The target is a DUF4402 domain-containing protein from Sphingomonadales.

Target sequence: MNRTVLTIVAAAAAALPAGPLRAAPAQSVSGVDTAILKPLTLLKKKNLDFGVIFRSATAGTVTIDPATGTVTTTGGLLRGPQPTSAAEFIGAGTRRAPVILRVPKNPITLTRVGGTQTMTVSNFTLSTPQTIHVNPFEVFDFKVGGRLNVGANQAEGVYEGTFTVTATYQ

Starting binder sequence: MTETVTVTIKLRVLDQPEPDENGDINVSSEQPDDGIRYSLTRNAETGTYTLHEWRPSEDDPDEIEVVEYIYDPDGNMVSETILS

Co-folded model of the target and the binder:
């Protein structure tokens, strides 16, 4: 049987050499599950969205709590009516496997569209511990919040930037 | 095995002018790219904010809706009313 997986028919035709049988392995015993993980998948459901902010003469911050979606402002900033969102993700992988989530450690720069003015997002936070386990249904989810740092008299306009989020089997 | 996703961050910044001699803040935005215009007033006596938004109607893009939002002094939205 030449490992023709589904054709046990070949097994009937083949007196299997003892060698291949013996070499095939205890893989199920010693680490086959550890060595063979399902492909890890990570999909973004929502971007990190700070909506509309009315600037202030004083520098301030806008913070999104990823667990609750609560938005906190400082420095006299006023939120506009546009929806906000923590970034949201869904992933898939081997059930119960530990997965390490990573967000940026350093501030991310946002740049004004059509201009050169900037602001930053820092203090990225997870809605979960950094290490989570794929659930029994082979799925996991989490959210990412952050702190927008708004300058005094920040130039009006649309600002945008990007950051990366990673998931890694432990 | 590592999976990486790129996430977009976006926001719009609008002006909030200094209060006038009565403590009121009044601002109208520039024409924004999305065709939505804002006017913000802060009531000096109560500290509440009234935001008016002129936006295209979802039901008829040729119609403009005016929406009134009221914020408490802490900046939390407490009401939303379509005025148009």
């Amino acid at each position: 049987m030449n490992r023709t997986v589904l054709t046990i028919v070949a097994a009937a035709a083949a007196a299997l050499p003892a060698g291949p049988l013996r070499a095939a392995p205890a893989q199920s015993v010693s680490g086959v599950d550890t060595a063979i993980l399902k492909p890890l998948t990570l999909l973004k459901k929502k971007n990190l969205d700070f909506g509309v902010i009315f600037r202030s003469a004083t520098a301030g911050t806008v913070t999104i709590d990823p667990a609750t979606g609560t938005v906190t402002t400082t420095g006299g900033l006023l939120r506009g009516p546009q929806p906000t969102s923590a970034a949201e993700f869904i992933g898939a992988g081997t059930r119960r496997a530990p997965v390490i989530l990573r967000v940026p450690k350093n501030p991310i720069t946002l740049t004004r569209v059509g201009g050169t003015q900037t602001m930053t997002v820092s203090n990225f936070t997870l809605s979960t511990p950094q290490t989570i386990h794929v659930n029994p249904f082979e799925v996991f989810d989490f959210k990412v919040g952050g702190r927008l740092n708004v300058g005094a008299n920040q130039a009006e306009g649309v600002y945008e930037g990007t950051f990366t989020v990673t998931a890694t089997y432990q | 095995m590592t999976e990486t996703v790129t996430v977009t961050i976006k926001l719009r910044v609008l002006d909030q002018p200094e209060p006038d001699e009565n403590g009121d803040i009044n601002v109208s935005s520039e024409q924004p790219d999305d065709g939505i215009r804002y006017s913000l007033t802060r009531n000096a006596e109560t500290g509440t904010y009234t935001l008016h938004e002129w936006r295209p109607s979802e039901d008829d893009p040729d119609e403009i809706e005016v929406v009134e939002y009221i914020y408490d002094p802490d900046g939390n939205m407490v009401s939303e009313t379509i005025l148009s």

All structures and outcomes described here are computed predictions, and none is an experimental measurement.

The predicted binding call for T4Q with V5L is a loss against the starting design, and the mutant cannot be placed reliably on the target. Both positions lie in the binder's first strand, where T4 rests against the target's T164 and T166, and V5 touches the target's L42, K44 and F89 while pairing its backbone with V165. Threonine and valine are β-branched and favor strands, so replacing both may weaken that pairing.

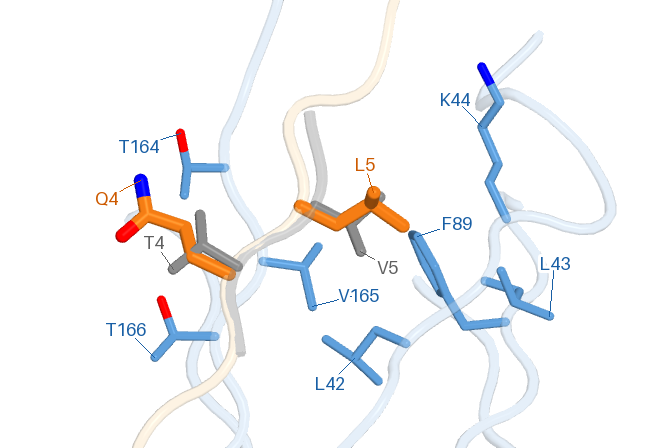
T4Q and V5L near the target's L42, K44, F89, T164 and T166, with old side chains gray, new ones orange and target residues blue. In every panel, a dashed line is a polar contact in that particular model; the text follows the consensus of the predictions, so the two can differ.

Should the binder carry E53Q, its predicted affinity holds steady. In the binder's fourth strand, E53 hydrogen-bonds to the target's Q82, whereas glutamine only grazes it. Neither the charge nor the bond seems to matter much, and the starting design remains the running best.

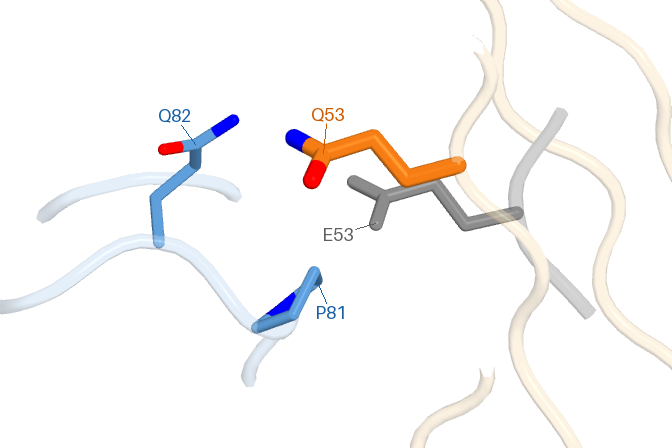
E53Q beside the target's P81 and Q82.

The computed effect of L11I, D15M and Q31F on binding is null, and none is kept. Isoleucine retains L11's hydrophobic contacts with the target's F50, M119, L148 and Y159 and adds V52 and I53. In the loop after the first strand, methionine gives up D15's salt bridge to the target's R55, and neighboring Q16 loses its hold on the target's F54, R55 and G76. Position 31 has no steady contact either way. Gains and losses may cancel.

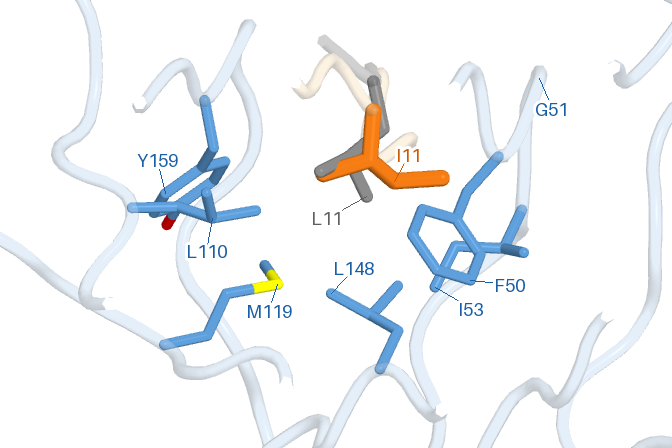
L11I among the target's F50, I53, M119, L148 and Y159.

For R12M, D15W and Y49M, the predicted call is a loss, with no trustworthy model of the complex. In the running best, R12 makes backbone bonds to the target's G51 and I53, D15 pairs with the target's R55, and Y49 lies against the target's L78. The mutant removes both charges and an aromatic ring, but their separate costs are unknown.

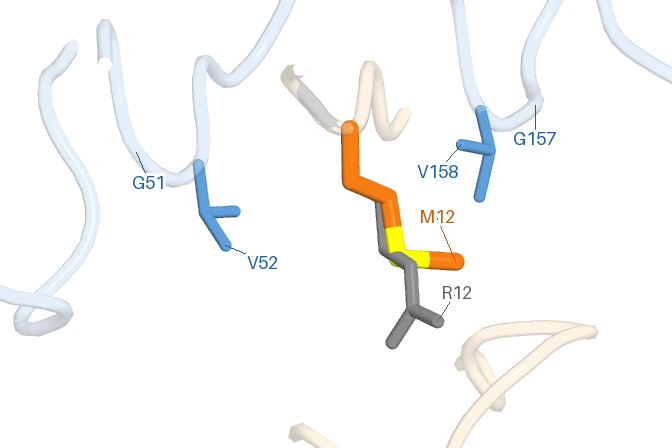
R12M near the target's G51, V52, G157 and V158.

With Y38A, affinity is expected to stay about level, and the mutation is not kept. Y38, in the binder's third strand, touches the target's F54 and hydrogen-bonds to Q82. Alanine does neither, but the binder's P17 now meets F54, which may compensate. A bond to the target's Q82 again looks dispensable.

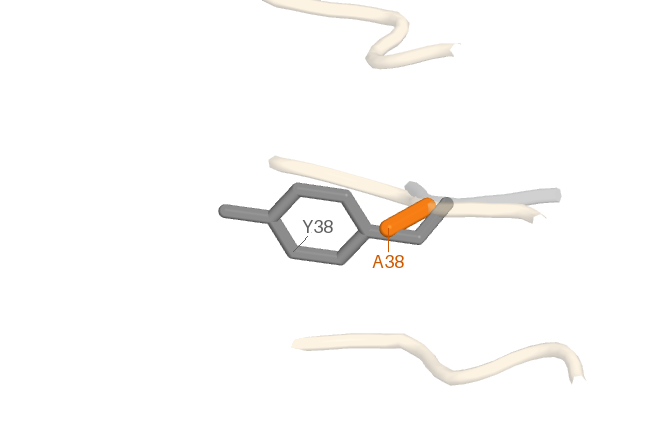
Y38A, with the old binder laid onto the new pose and no target residue near enough to draw.

The modelled effect of V5A with K10N is unfavorable, and no dependable bound arrangement emerges. Alanine would withdraw much of V5's contact with the target's L42, K44 and F89, while asparagine shortens and neutralizes K10, which lies against the target's E160. Both newcomers are poorer strand formers. Position 5 may prefer valine to larger or smaller residues, though neither substitution there is tested alone.

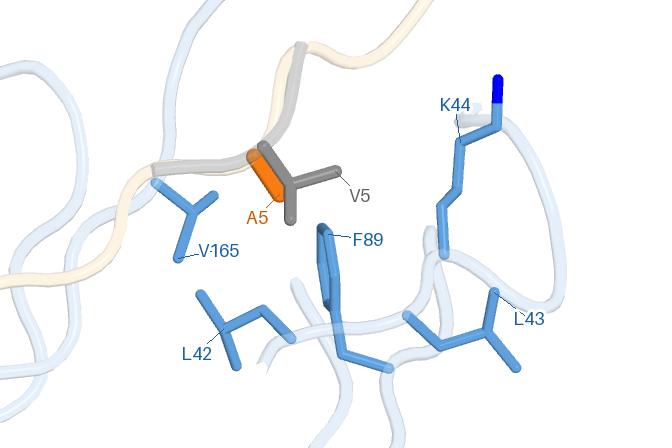
V5A near the target's L42, K44, F89 and V165.

The predicted call for L14I, Q16L and Q31F is a gain, making this mutant the running best. At the end of the first strand, I14 keeps leucine's contacts with the target's V52 and F54 and its backbone bonds to I53 and R55. L16 stays against the target's F54 and makes a backbone bond to R55, giving up glutamine's contacts with G76 and L78. F31 has no steady contact in this model. A β-branched strand residue and a nonpolar neighbor for F54 are plausible benefits, but the credit cannot be divided.

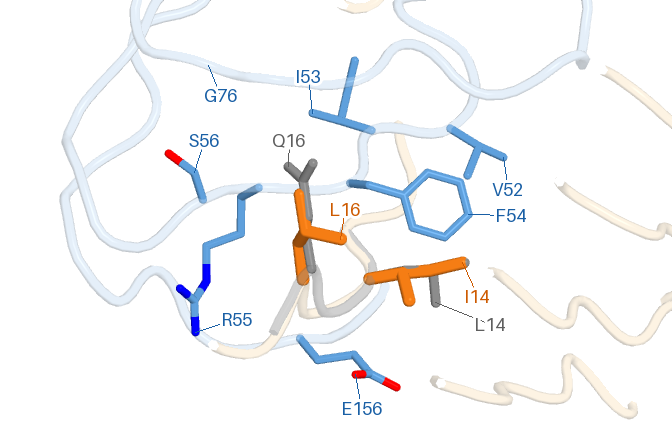
L14I and Q16L beside the target's V52, I53, F54 and R55.

Should the binder also carry V7L, L16Y and I36V, its predicted affinity falls. L7 still reaches the target's K44, F89 and F163 but loses N47, and the adjacent binder residue T8 loses its backbone bond to the target's L48. Y16 adds contacts with the target's R55, S56 and G76, while V36 gives up a faint touch on the target's Q82. Leucine may fit the paired strand less well than valine, and the extra loop contacts do not rescue the mutant.

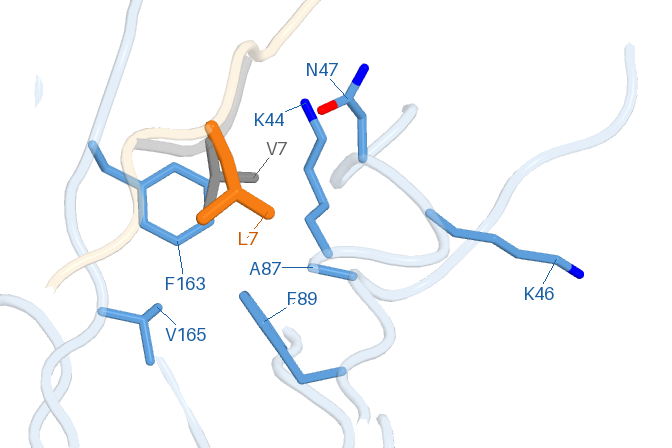
V7L among the target's K44, N47, F89 and F163.

The computed effect of R12K is favorable, and it joins the running best. Lysine keeps the positive charge, the backbone bonds to the target's G51 and I53, and the contact with V52, while letting go of V158. The binder's T8 and I9 also shed contacts, so the interface offers no clear explanation for the gain.

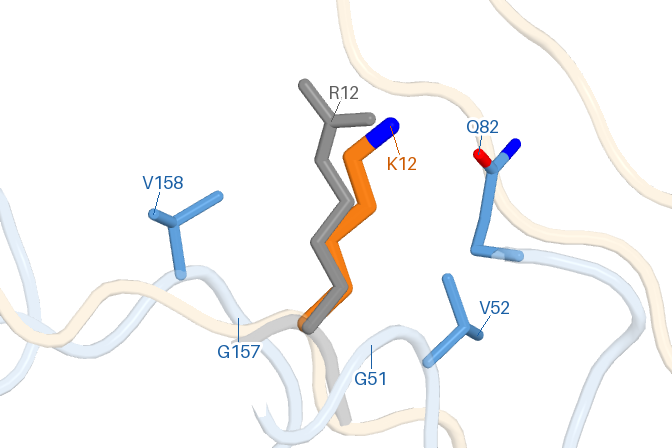
R12K near the target's G51, V52 and V158.

For L16H, Y38W and Y71F, the predicted call is a large loss, and the binder's position on the target becomes uncertain. Before mutation, L16 lies against the target's F54, Y38 meets the target's P81 and Q82, and Y71 touches the target's L78. Histidine brings polarity to a hydrophobic patch, tryptophan adds bulk, and phenylalanine removes a hydroxyl. Any of these could contribute.

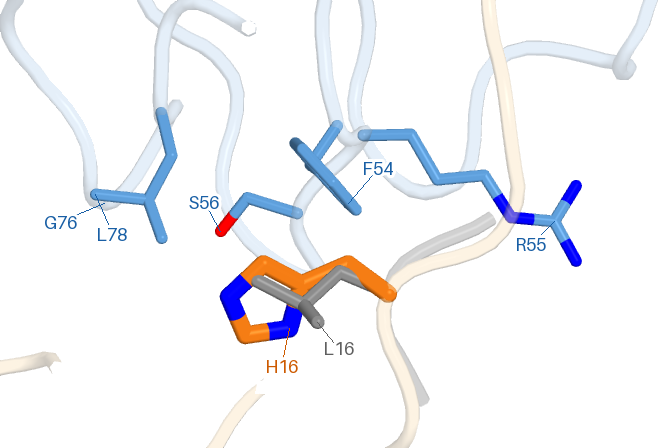
L16H near the target's F54, R55, G76 and L78.

With I14L and D15M, affinity is expected to fall. Leucine keeps the backbone bonds and the target's F54 but loses V52. Methionine lies along the target's R55 and E156 but cannot form aspartate's salt bridge with R55. Either loss could matter, and the running best stands.

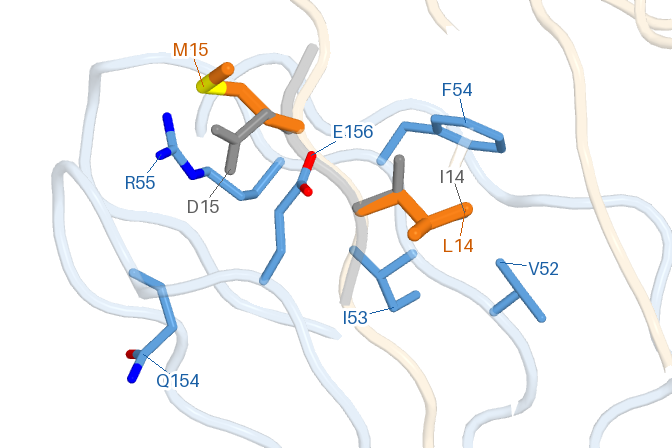
I14L and D15M near the target's V52, F54, R55 and E156.

The modelled effect of V13T with E18I is strongly unfavorable. V13 sits against the target's R55 and Y159; threonine loses those contacts and instead hydrogen-bonds to the backbone of the target's A155 and G157. In the binder's loop, I18 loses E18's marginal contact with the target's A57. The likelier cause is a hydroxyl at a site suited to a nonpolar side chain, although V13T is not isolated.

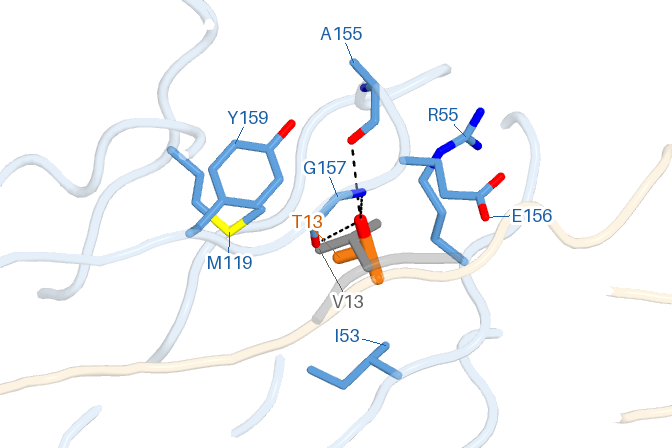
V13T among the target's R55, A155, G157 and Y159.

The predicted call for K10R, E18A and L40W is a loss. R10 gains a salt bridge to the target's E160 and a backbone bond to F50, while A18 makes no steady contact. W40, in the third strand, meets the target's F54 and L78 just as leucine does. Elsewhere, the binder's S29 and F31 lose contacts with the target's E156 to V158. Tryptophan may be too bulky here, and the new salt bridge is not enough to carry the mutant.

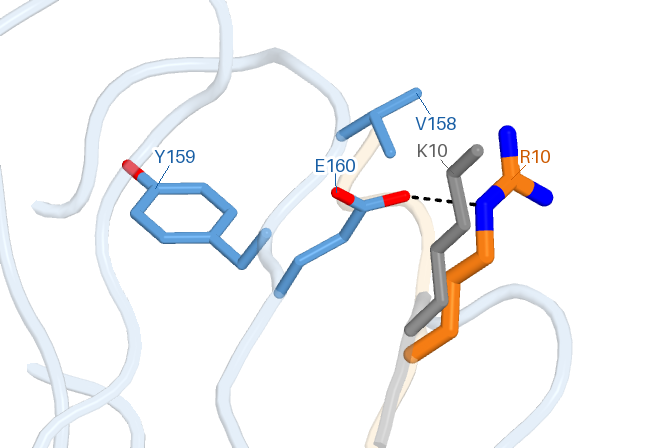
K10R beside the target's V158, Y159 and E160.

Should the binder carry E3Q, I14L and D15F, its predicted affinity falls sharply. Q3 keeps its place in the first strand and adds a hydrogen bond to the backbone of the target's L40. L14 again loses the target's V52, and F15 replaces the salt bridge to the target's R55 with nonpolar contact. The echo of I14L with D15M points toward these two positions, without clearing E3Q.

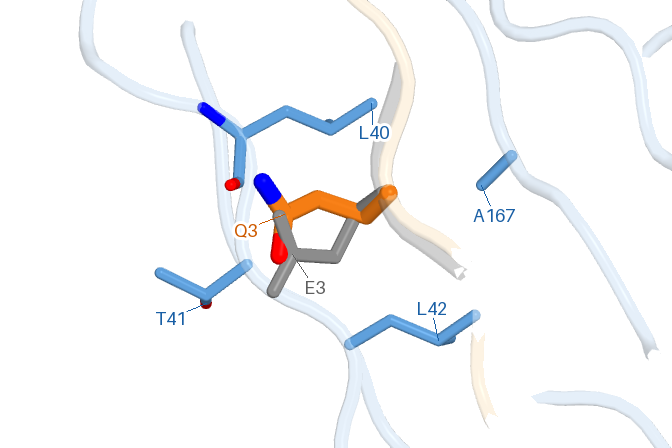
E3Q near the target's L40, T41, L42 and A167.

The computed effect of I14L with E18D is unfavorable. This time leucine retains the target's V52 and F54, though the binder's L16 loses its backbone bond to the target's R55. D18 has no steady contact, where E18 hardly had any. Every return to L14 accompanies a loss, which suggests a preference for isoleucine that contact with V52 alone cannot explain.

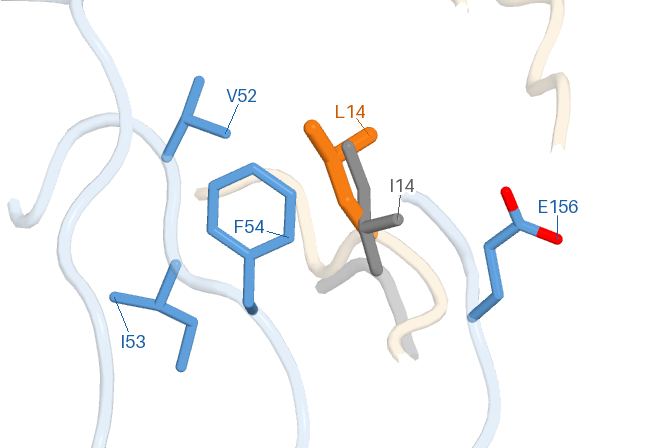
I14L beside the target's V52, I53 and F54.

For K12R with I36D, the predicted call is a gain, and this mutant becomes the running best. R12 keeps the backbone bonds and trades the target's V52 for V158, while the binder's T8 and I9 recover contacts with the target's N47, L48 and F124. D36, in the third strand, has no steady contact, where isoleucine brushed the target's Q82. Because R12K alone is favorable earlier, I36D may be responsible, but it is not tested alone and its contacts give no reason.

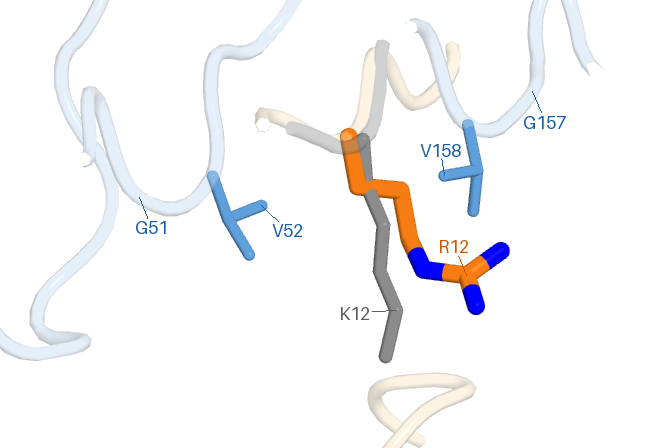
K12R near the target's G51, V52 and V158.

With N76R, affinity is expected to hold steady, so asparagine stays. From a binder loop, N76 hydrogen-bonds to the backbone and side chain of the target's T73. Arginine only skims T72 and T73, while the binder's M77 picks up the target's R79. These peripheral bonds appear easy to spare or offset.

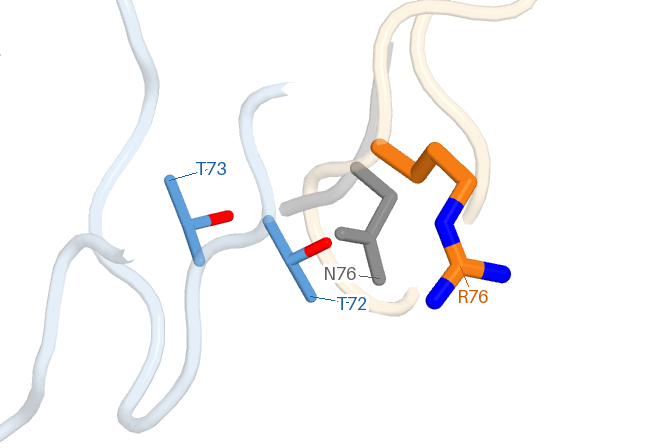
N76R beside the target's T72 and T73.

The modelled effect of L11M, D15E and D33N is unfavorable. M11 keeps leucine's hydrophobic partners and adds the target's I53, and N33, in a loop, trades a faint contact with the target's V52 for a hydrogen bond to Q82. E15 loses the salt bridge to the target's R55 yet stays near the like-charged E156. That may leave repulsion without compensation, though methionine's flexibility could also cost something.

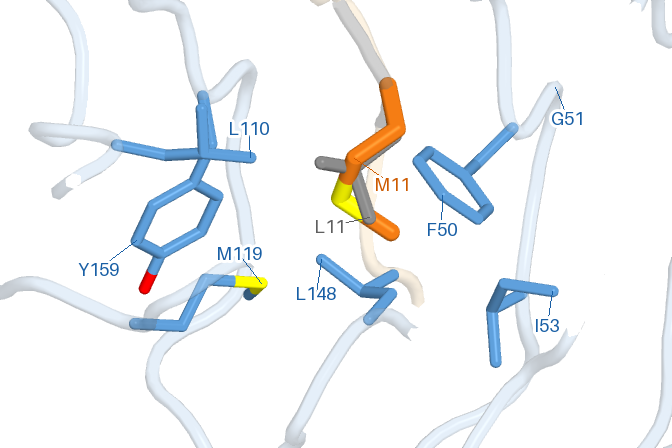
L11M among the target's F50, I53, M119, L148 and Y159.

The overall best is the mutant from K12R with I36D, which differs from the start by L14I, Q16L, Q31F and I36D. It is predicted to bind far better than the starting design, with a confidently modelled interface in which F31 now lies against the target's F54, P81 and Q82.

Final binder sequence: MTETVTVTIKLRVIDLPEPDENGDINVSSEFPDDGDRYSLTRNAETGTYTLHEWRPSEDDPDEIEVVEYIYDPDGNMVSETILS

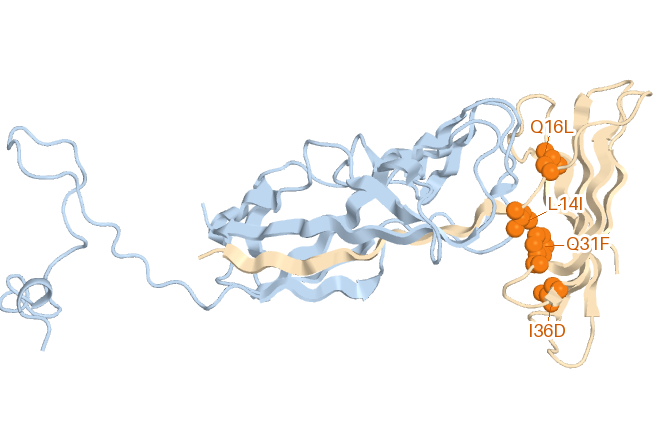
The whole final complex, with the target pale blue, the binder pale orange and side chains that differ from the start as orange spheres.

The predictions favor a binder whose first strand pairs with the target on both sides, along G157 to Y169 and along K44 to R55. Its alternating side chains should be nonpolar: valine at 5 and 7 for the target's L42 and F163, isoleucine at 9 and leucine at 11 around the target's F50, and valine at 13 against the target's Y159. Position 12 accepts lysine or arginine. Isoleucine appears preferable at 14, and aspartate at 15 reaches the target's R55, although one mutant loses that salt bridge without a net cost.

The target's F54, L78 and P81 form a second patch, covered by the binder's L16, F31, L40 and nearby tyrosines. The best design also has aspartate at 36, for reasons the contacts leave open, while the side-chain hydrogen bonds from binder positions 38, 53 and 76 look optional. On evidence mostly from combined mutations, the predictions argue against giving up β-branching in the first strand at 4, 5, 7 or 14, putting polar groups at 13 or 16, and introducing tryptophan at 15, 38 or 40.